The target is bacterial cob(I)yrinic acid a,c-diamide adenosyltransferase.

Target sequence: MESLGLLHLYYGDGKGKTTAAMGLALRALGSGKRVVIVQFLKGGQSGEIPLLERLGATVYRGKAGQKFVFQMNEAEKAATRALQNKNLAAALAQPCDLLVLDEAGSAWELDMVDKALLQQAVLHRPAGQECVLTAHAAPGWMLDAADYLTEMCCRRHPYQKGIAARKGVEY

Starting minibinder sequence: MITLDDIKELLQKVLLELAMLGWRALAASASEKGDTVSLKFFAENDDGEKYAGEMTRNKGDVFKNFTAPAVIGKDLDIEKHFKN

Computed backbone of the complex, before any changes:
Amino acid sequence: MESLGLLHLYYGDGKGKTTAAMGLALRALGSGKRVVIVQFLKGGQSGEIPLLERLGATVYRGKAGQKFVFQMNEAEKAATRALQNKNLAAALAQPCDLLVLDEAGSAWELDMVDKALLQQAVLHRPAGQECVLTAHAAPGWMLDAADYLTEMCCRRHPYQKGIAARKGVEY
Amino acid sequence: MITLDDIKELLQKVLLELAMLGWRALAASASEKGDTVSLKFFAENDDGEKYAGEMTRNKGDVFKNFTAPAVIGKDLDIEKHFKN
Repeated sequence: MESLGLLHLYYGDGKGKTTAAMGLALRALGSGKRVVIVQFLKGGQSGEIPLLERLGATVYRGKAGQKFVFQMNEAEKAATRALQNKNLAAALAQPCDLLVLDEAGSAWELDMVDKALLQQAVLHRPAGQECVLTAHAAPGWMLDAADYLTEMCCRRHPYQKGIAARKGVEY
Repeated sequence: MITLDDIKELLQKVLLELAMLGWRALAASASEKGDTVSLKFFAENDDGEKYAGEMTRNKGDVFKNFTAPAVIGKDLDIEKHFKN
């Protein structure tokens, strides 16, 4: 049971990025692998997280307040960054076979994570550790480093027909 | 000194965060008029909530992050909101 420890990046404006990453987490758990998940800037309810935890994943979630980052003052931004960095550091202190860094690209672009720590965690990860990143926009180094590079493009969306988010499907 | 490019970059970050949180921009613009630069956006989430925001700055101002409150409601008219 040996792997090369490849890097996956799901990015773009289309739906499916986080769902795909969680699907890989489920597959890894089903094979008895250790999974650690960091969700940057997220704290809302989603149906899959409690089930992944029950199956053995360790999950860190990084949203404490209701404000958008663009509404925050510098103290609020610093507190938000501190939470992201605390979660990332905690995740890196644990051995795992699969590390999922959900919205890592967004945390990078919004300057809500220690960029040196994040880049080190991805590019200098332990031998054999698989890593999955999701992003809307991704910095060039993520695009260049990914072994699996998958862009999710929105071609059509139900909101154009007035269909709102539905529990169990969108969240 | 604030430029049109500075305002475009800020708008890009606003739109990125909105998208990450499930809001879709229905309209967005960054513009320049005389000595001022402006951004505007209008977004909707999957629950039909609407979020509108705008910021205007003089080019001589010290640049700061967007902090103005935005209007949230379900019955906002995008064409009416974006006409000036």

Every structure and shift in binding described here is a computed prediction, unconfirmed by measurement.

## Mutant 1: E17K and F41L

Problem: The starting design is the baseline. Binder Glu17, in helix 1, hydrogen-bonds to the backbone of target Val69 and Phe70, while binder Phe41, in strand 2, rests against Phe70. Can I order E17K with F41L without losing binding?

Solution: No, predicted binding drops sharply, and no reliable complex emerges. Lysine cannot accept hydrogen bonds from backbone amides, a plausible cause, although either change could be responsible.

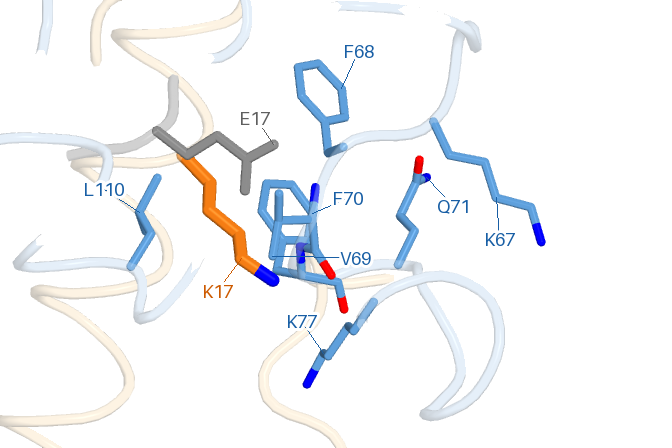
E17K is shown near target Phe68, Val69 and Phe70, with the old side chain gray, the new one orange and target residues blue. Throughout, dashed lines are the polar contacts of just the one model drawn; the text follows the consensus of the predictions, so the two can differ.

## Mutant 2: A68V

Problem: Binder Ala68 lies in a loop and makes no lasting target contact. What verdict would you give A68V?

Solution: Favourable; predicted binding rises, and this mutant becomes the baseline. Val68 forms a backbone-to-backbone hydrogen bond with target Phe70. Binder Lys13 also meets target Leu110, while binder Phe66 leaves Phe70. Branched valine may restrict the loop to a shape suited to backbone pairing.

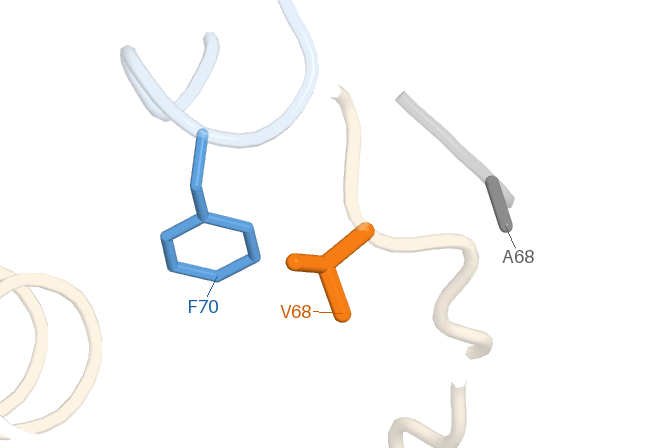
A68V is shown beside target Phe70.

## Mutant 3: A19L and N65R

Problem: Binder Ala19, in helix 1, grazes target His136, and binder loop residue Asn65 contacts target Glu74. What is the expected affinity change for A19L with N65R?

Solution: A large predicted decrease, with no convincing bound arrangement. Arginine might seem suited to Glu74, but either larger side chain could crowd the interface, and their effects cannot be separated.

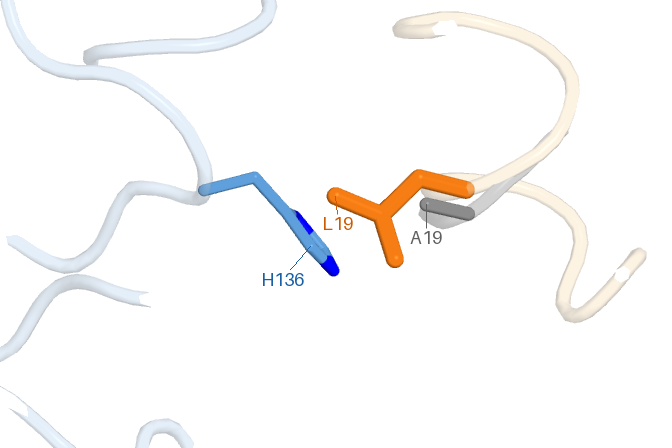
A19L is shown beside target His136.

## Mutant 4: A70P

Problem: Binder Ala70, in strand 4, lightly brushes target Phe70 and Gln71. Can I order A70P and keep binding?

Solution: No, modelled binding falls steeply, and the binder's placement becomes uncertain. Proline lacks an amide hydrogen and constrains the backbone, so it may distort the strand and the nearby Val68 loop.

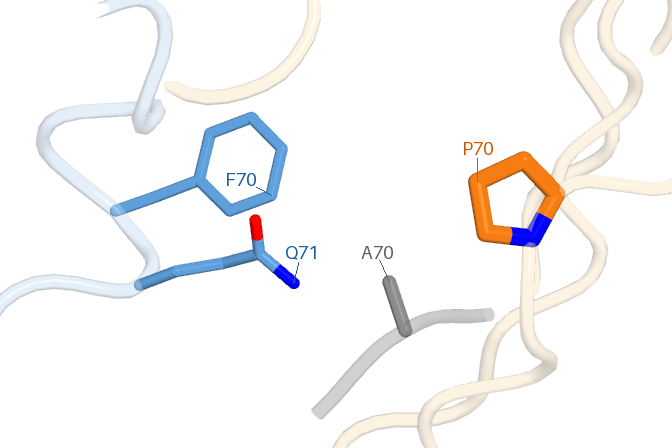
A70P is shown with target Phe70 and Gln71.

## Mutant 5: F41E

Problem: Binder Phe41 leans on target Phe70 from strand 2. What is your verdict on F41E?

Solution: Strongly unfavourable; predicted binding falls, leaving no dependable complex. Glutamate probably pays heavily for shedding water beside a nonpolar ring, and it may also weaken the binder's core.

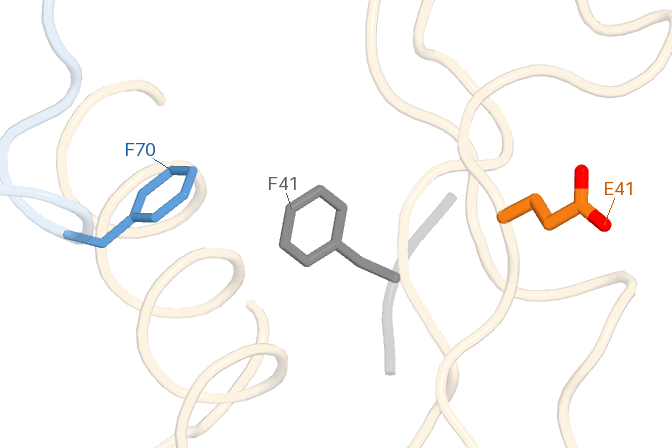
F41E is shown beside target Phe70.

## Mutant 6: E17P

Problem: In the baseline, binder Glu17 forms a salt bridge with target Lys63 and hydrogen-bonds to the target backbone at Val69 and Phe70. How should E17P affect affinity?

Solution: A large decrease is predicted, with no settled binding position. Proline removes the carboxylate behind those interactions and probably disrupts helix 1 as well.

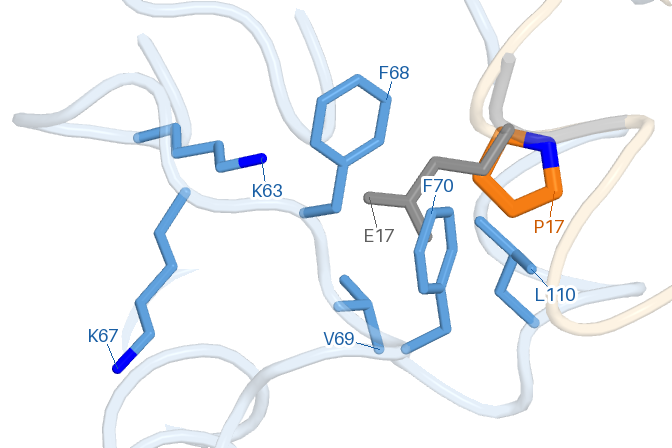
E17P is shown with target Lys63, Val69 and Phe70.

## Mutant 7: L18F and M20R

Problem: In binder helix 1, Leu18 contacts target Phe68 and Phe70, while Met20 nestles among target Leu41, Glu103 and His136. Can I safely order L18F with M20R?

Solution: No, computed binding is far weaker, and no trustworthy complex forms. Phenylalanine may crowd the target's rings, or arginine may fit poorly despite the nearby acid. Neither change can be blamed alone.

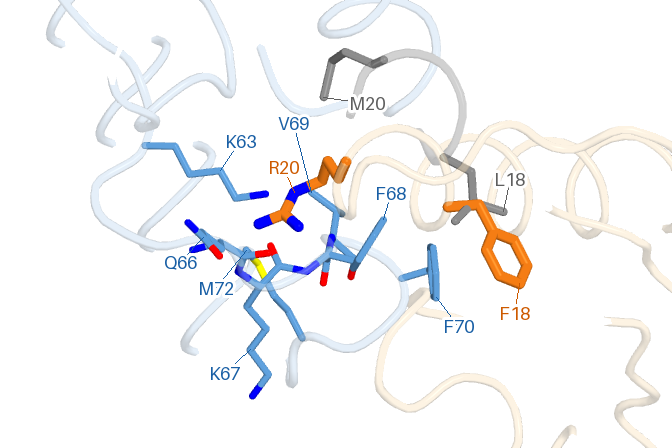
The L18F and M20R mutant is shown near target Phe68, Val69 and Phe70.

## Mutant 8: M20Y

Problem: Binder Met20 fits a flexible chain against target Leu41, Glu103 and His136. What verdict does M20Y deserve?

Solution: Very unfavourable; predicted binding goes down, and the binder cannot be placed reliably. Tyrosine's rigid ring is probably too bulky for this site.

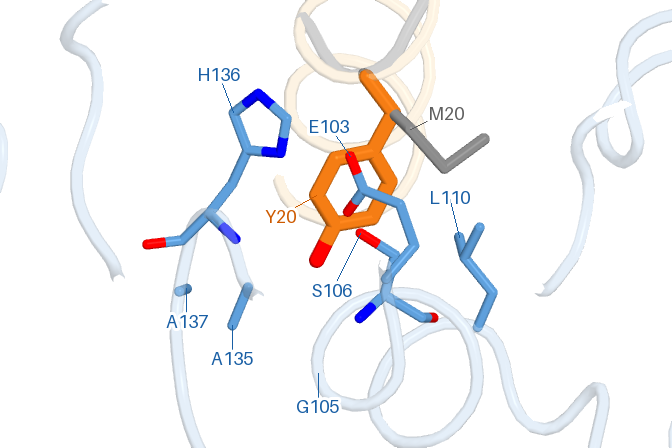
M20Y is shown with target Glu103, Ser106 and His136.

## Mutant 9: R24W

Problem: Binder Arg24, in strand 1, lies against target Tyr159. What affinity change do you expect from R24W?

Solution: None to speak of is predicted, so the baseline stays. Trp24 contacts target His157 and Tyr159, while binder Met20 loses touch with target His136. The gain and loss may cancel, or position 24 may contribute little.

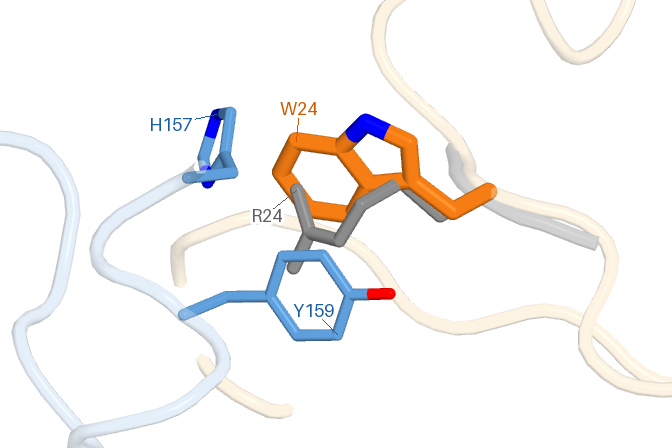
R24W is shown with target His157 and Tyr159.

## Mutant 10: R24E

Problem: R24E reverses the charge of binder Arg24, which touches target Tyr159. Can I order it without worrying about binding?

Solution: Yes, binding is predicted to hold steady, though the change is not carried forward. Glu24 only skims target Tyr159 and Gln160. Tolerance of basic, aromatic and acidic side chains suggests a peripheral position.

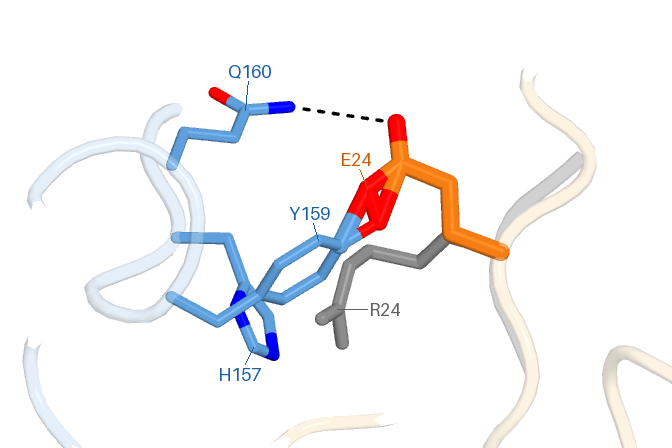
R24E is shown with target His157, Tyr159 and Gln160.

## Mutant 11: V14E

Problem: Binder Val14, in helix 1, presses against target Phe70. How would you judge V14E?

Solution: Unfavourable; predicted binding falls greatly, with no credible docking. As at binder position 41, a charge replaces a hydrophobic neighbour of Phe70, suggesting that this ring needs nonpolar surroundings.

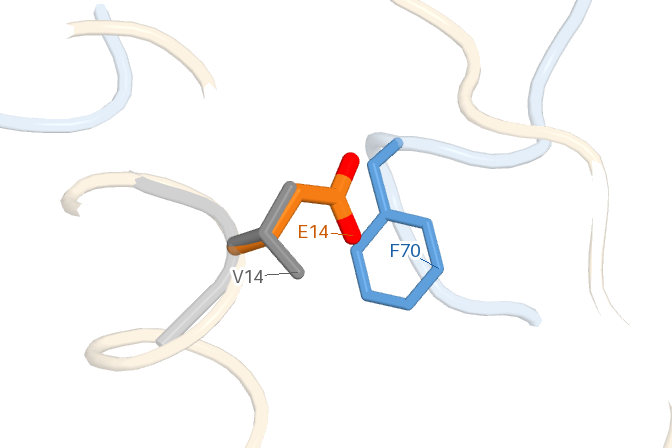
V14E is shown beside target Phe70.

## Mutant 12: D46S

Problem: Binder loop residue Asp46 touches target Ala164 and Ala165. What is the expected affinity change for D46S?

Solution: A large computed decrease, with the bound arrangement left uncertain. The alanine contacts do not explain so great a loss. The carboxylate may shape the loop or provide longer-range attraction.

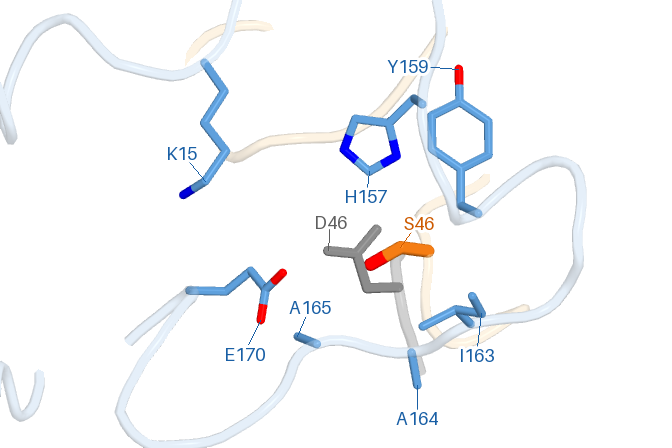
D46S is shown with target Lys15, His157, Ala164 and Ala165.

## Mutant 13: L18N

Problem: Binder Leu18 reaches from helix 1 to target Phe68 and Phe70. Can I order L18N without sacrificing binding?

Solution: No, predicted binding drops steeply, and no well-defined complex remains. Asparagine resembles leucine in shape, but its polar amide probably covers the rings poorly, and it is less suited to a helix.

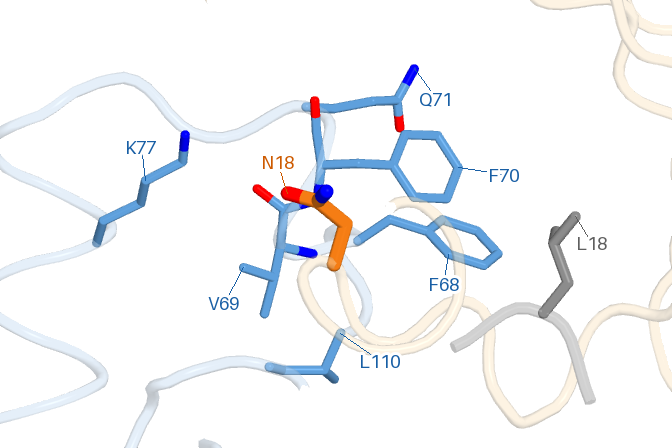
L18N is shown with target Phe68 and Phe70.

## Mutant 14: L18V

Problem: L18V keeps binder position 18 hydrophobic where leucine meets target Phe68 and Phe70. What verdict would you give it?

Solution: Unfavourable; modelled binding goes down, though less than with asparagine. Val18 scarcely reaches either ring, and binder Lys13 loses contact with target Leu110. Length appears to matter here alongside hydrophobicity.

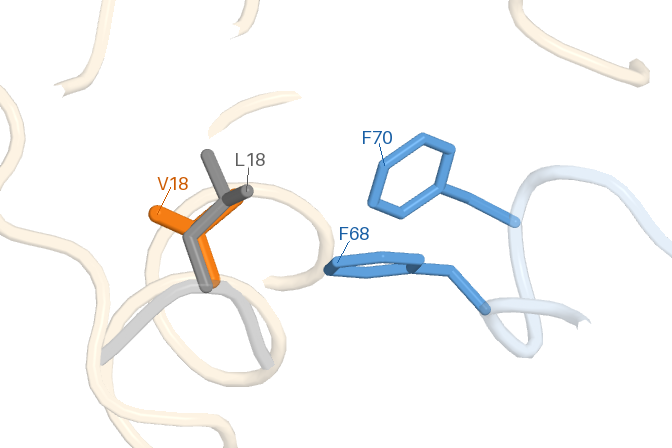
L18V is shown with target Phe68 and Phe70.

## Mutant 15: M20V

Problem: M20V shortens binder Met20, which contacts target Leu41, Glu103 and His136. How is affinity expected to move?

Solution: An increase is predicted, and M20V joins A68V in the baseline. Val20 keeps those partners, while binder Leu16 gains contact with target Ser106 and Ala137. A compact nonpolar side chain may let helix 1 settle closer.

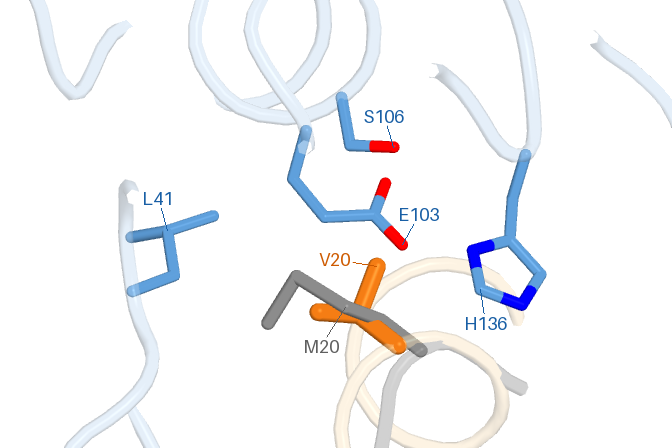
M20V is shown with target Leu41, Glu103, Ser106 and His136.

## Mutant 16: V20Q

Problem: Binder Val20 now sits against target Leu41, Glu103 and His136. Can I order V20Q and retain binding?

Solution: No, predicted binding is much weaker, with no dependable fit. Glutamine is about as long as the tolerated methionine, so burying its polar amide is a likelier problem than size alone.

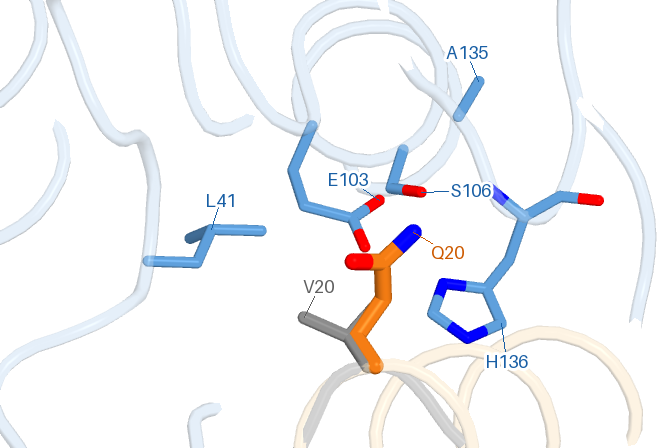
V20Q is shown with target Leu41, Glu103 and His136.

## Mutant 17: D46E and I72T

Problem: Binder Asp46 now touches target Ala165 and shares a backbone hydrogen bond with it. Binder Ile72, in strand 4, has no regular target partner. What is your verdict on D46E with I72T?

Solution: Neutral; predicted binding is about flat, and neither change is kept. Glu46 still touches Ala165 but hydrogen-bonds to target His157 instead, while Thr72 finds no lasting contact. Set beside D46S, this suggests that an acid matters at position 46, although I72T could mask an effect.

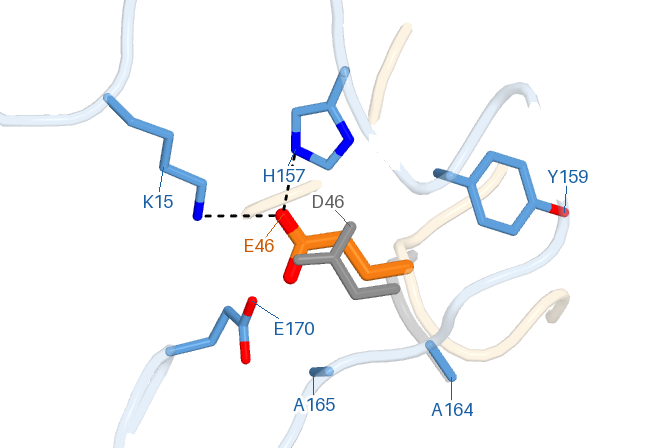
D46E is shown with target His157 and Ala165.

## Mutant 18: L10K and Y51I

Problem: Binder Leu10, in helix 1, has no consistent target contact. Binder Tyr51, in strand 3, touches target Phe68 and Phe70 and hydrogen-bonds to target Gln71. What affinity change is expected for L10K with Y51I?

Solution: A large predicted increase, so both changes enter the baseline. Ile51 contacts only Phe68, Lys10 approaches the like charge of target Lys77, and binder Glu17 and Val68 lose packing against Phe70. These contacts do not explain the gain. Isoleucine may suit the strand, or lysine an exposed helix face, but neither change is tested alone.

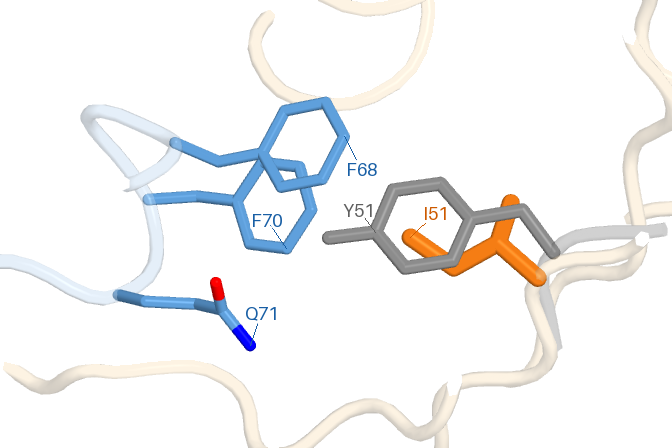
Y51I is shown with target Phe68, Phe70 and Gln71.

## What the target wants

The best design carries L10K, M20V, Y51I and A68V, and is predicted to bind far better than the start, in a confidently modelled complex.

Final sequence: MITLDDIKEKLQKVLLELAVLGWRALAASASEKGDTVSLKFFAENDDGEKIAGEMTRNKGDVFKNFTVPAVIGKDLDIEKHFKN

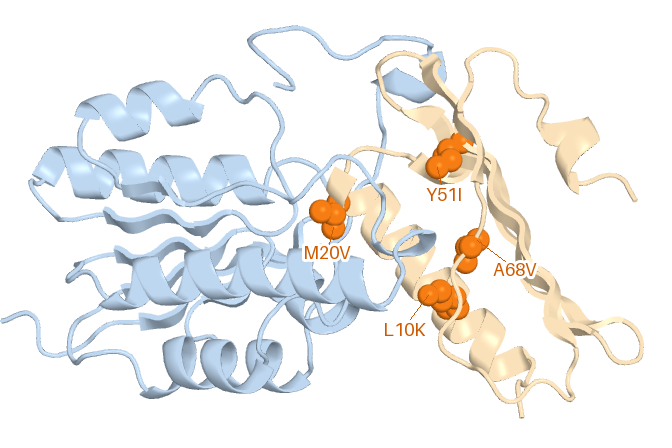
The whole final complex is shown with the target pale blue, the binder pale orange and the side chains that differ from the start as orange spheres.

The predictions favour a hydrophobic surface around target Phe68 and Phe70, supplied by binder Val14, Leu18, Leu21, Trp23, Phe41 and Ile51, with leucine's reach preferred at position 18. The same target segment offers backbone hydrogen bonds to binder Glu17, which also pairs with target Lys63, and to the backbone of binder Val68.

Near target Leu41, Glu103 and His136, they favour a compact nonpolar residue at binder position 20. Binder position 46 appears to prefer an acid, whereas position 24 accepts varied chemistry. L10K and Y51I are supported only as a pair.

On the binder, the predictions argue against acids at positions 14 and 41, shorter or polar residues at 18, bulky or polar residues at 20, serine at 46, and proline at 17 or 70.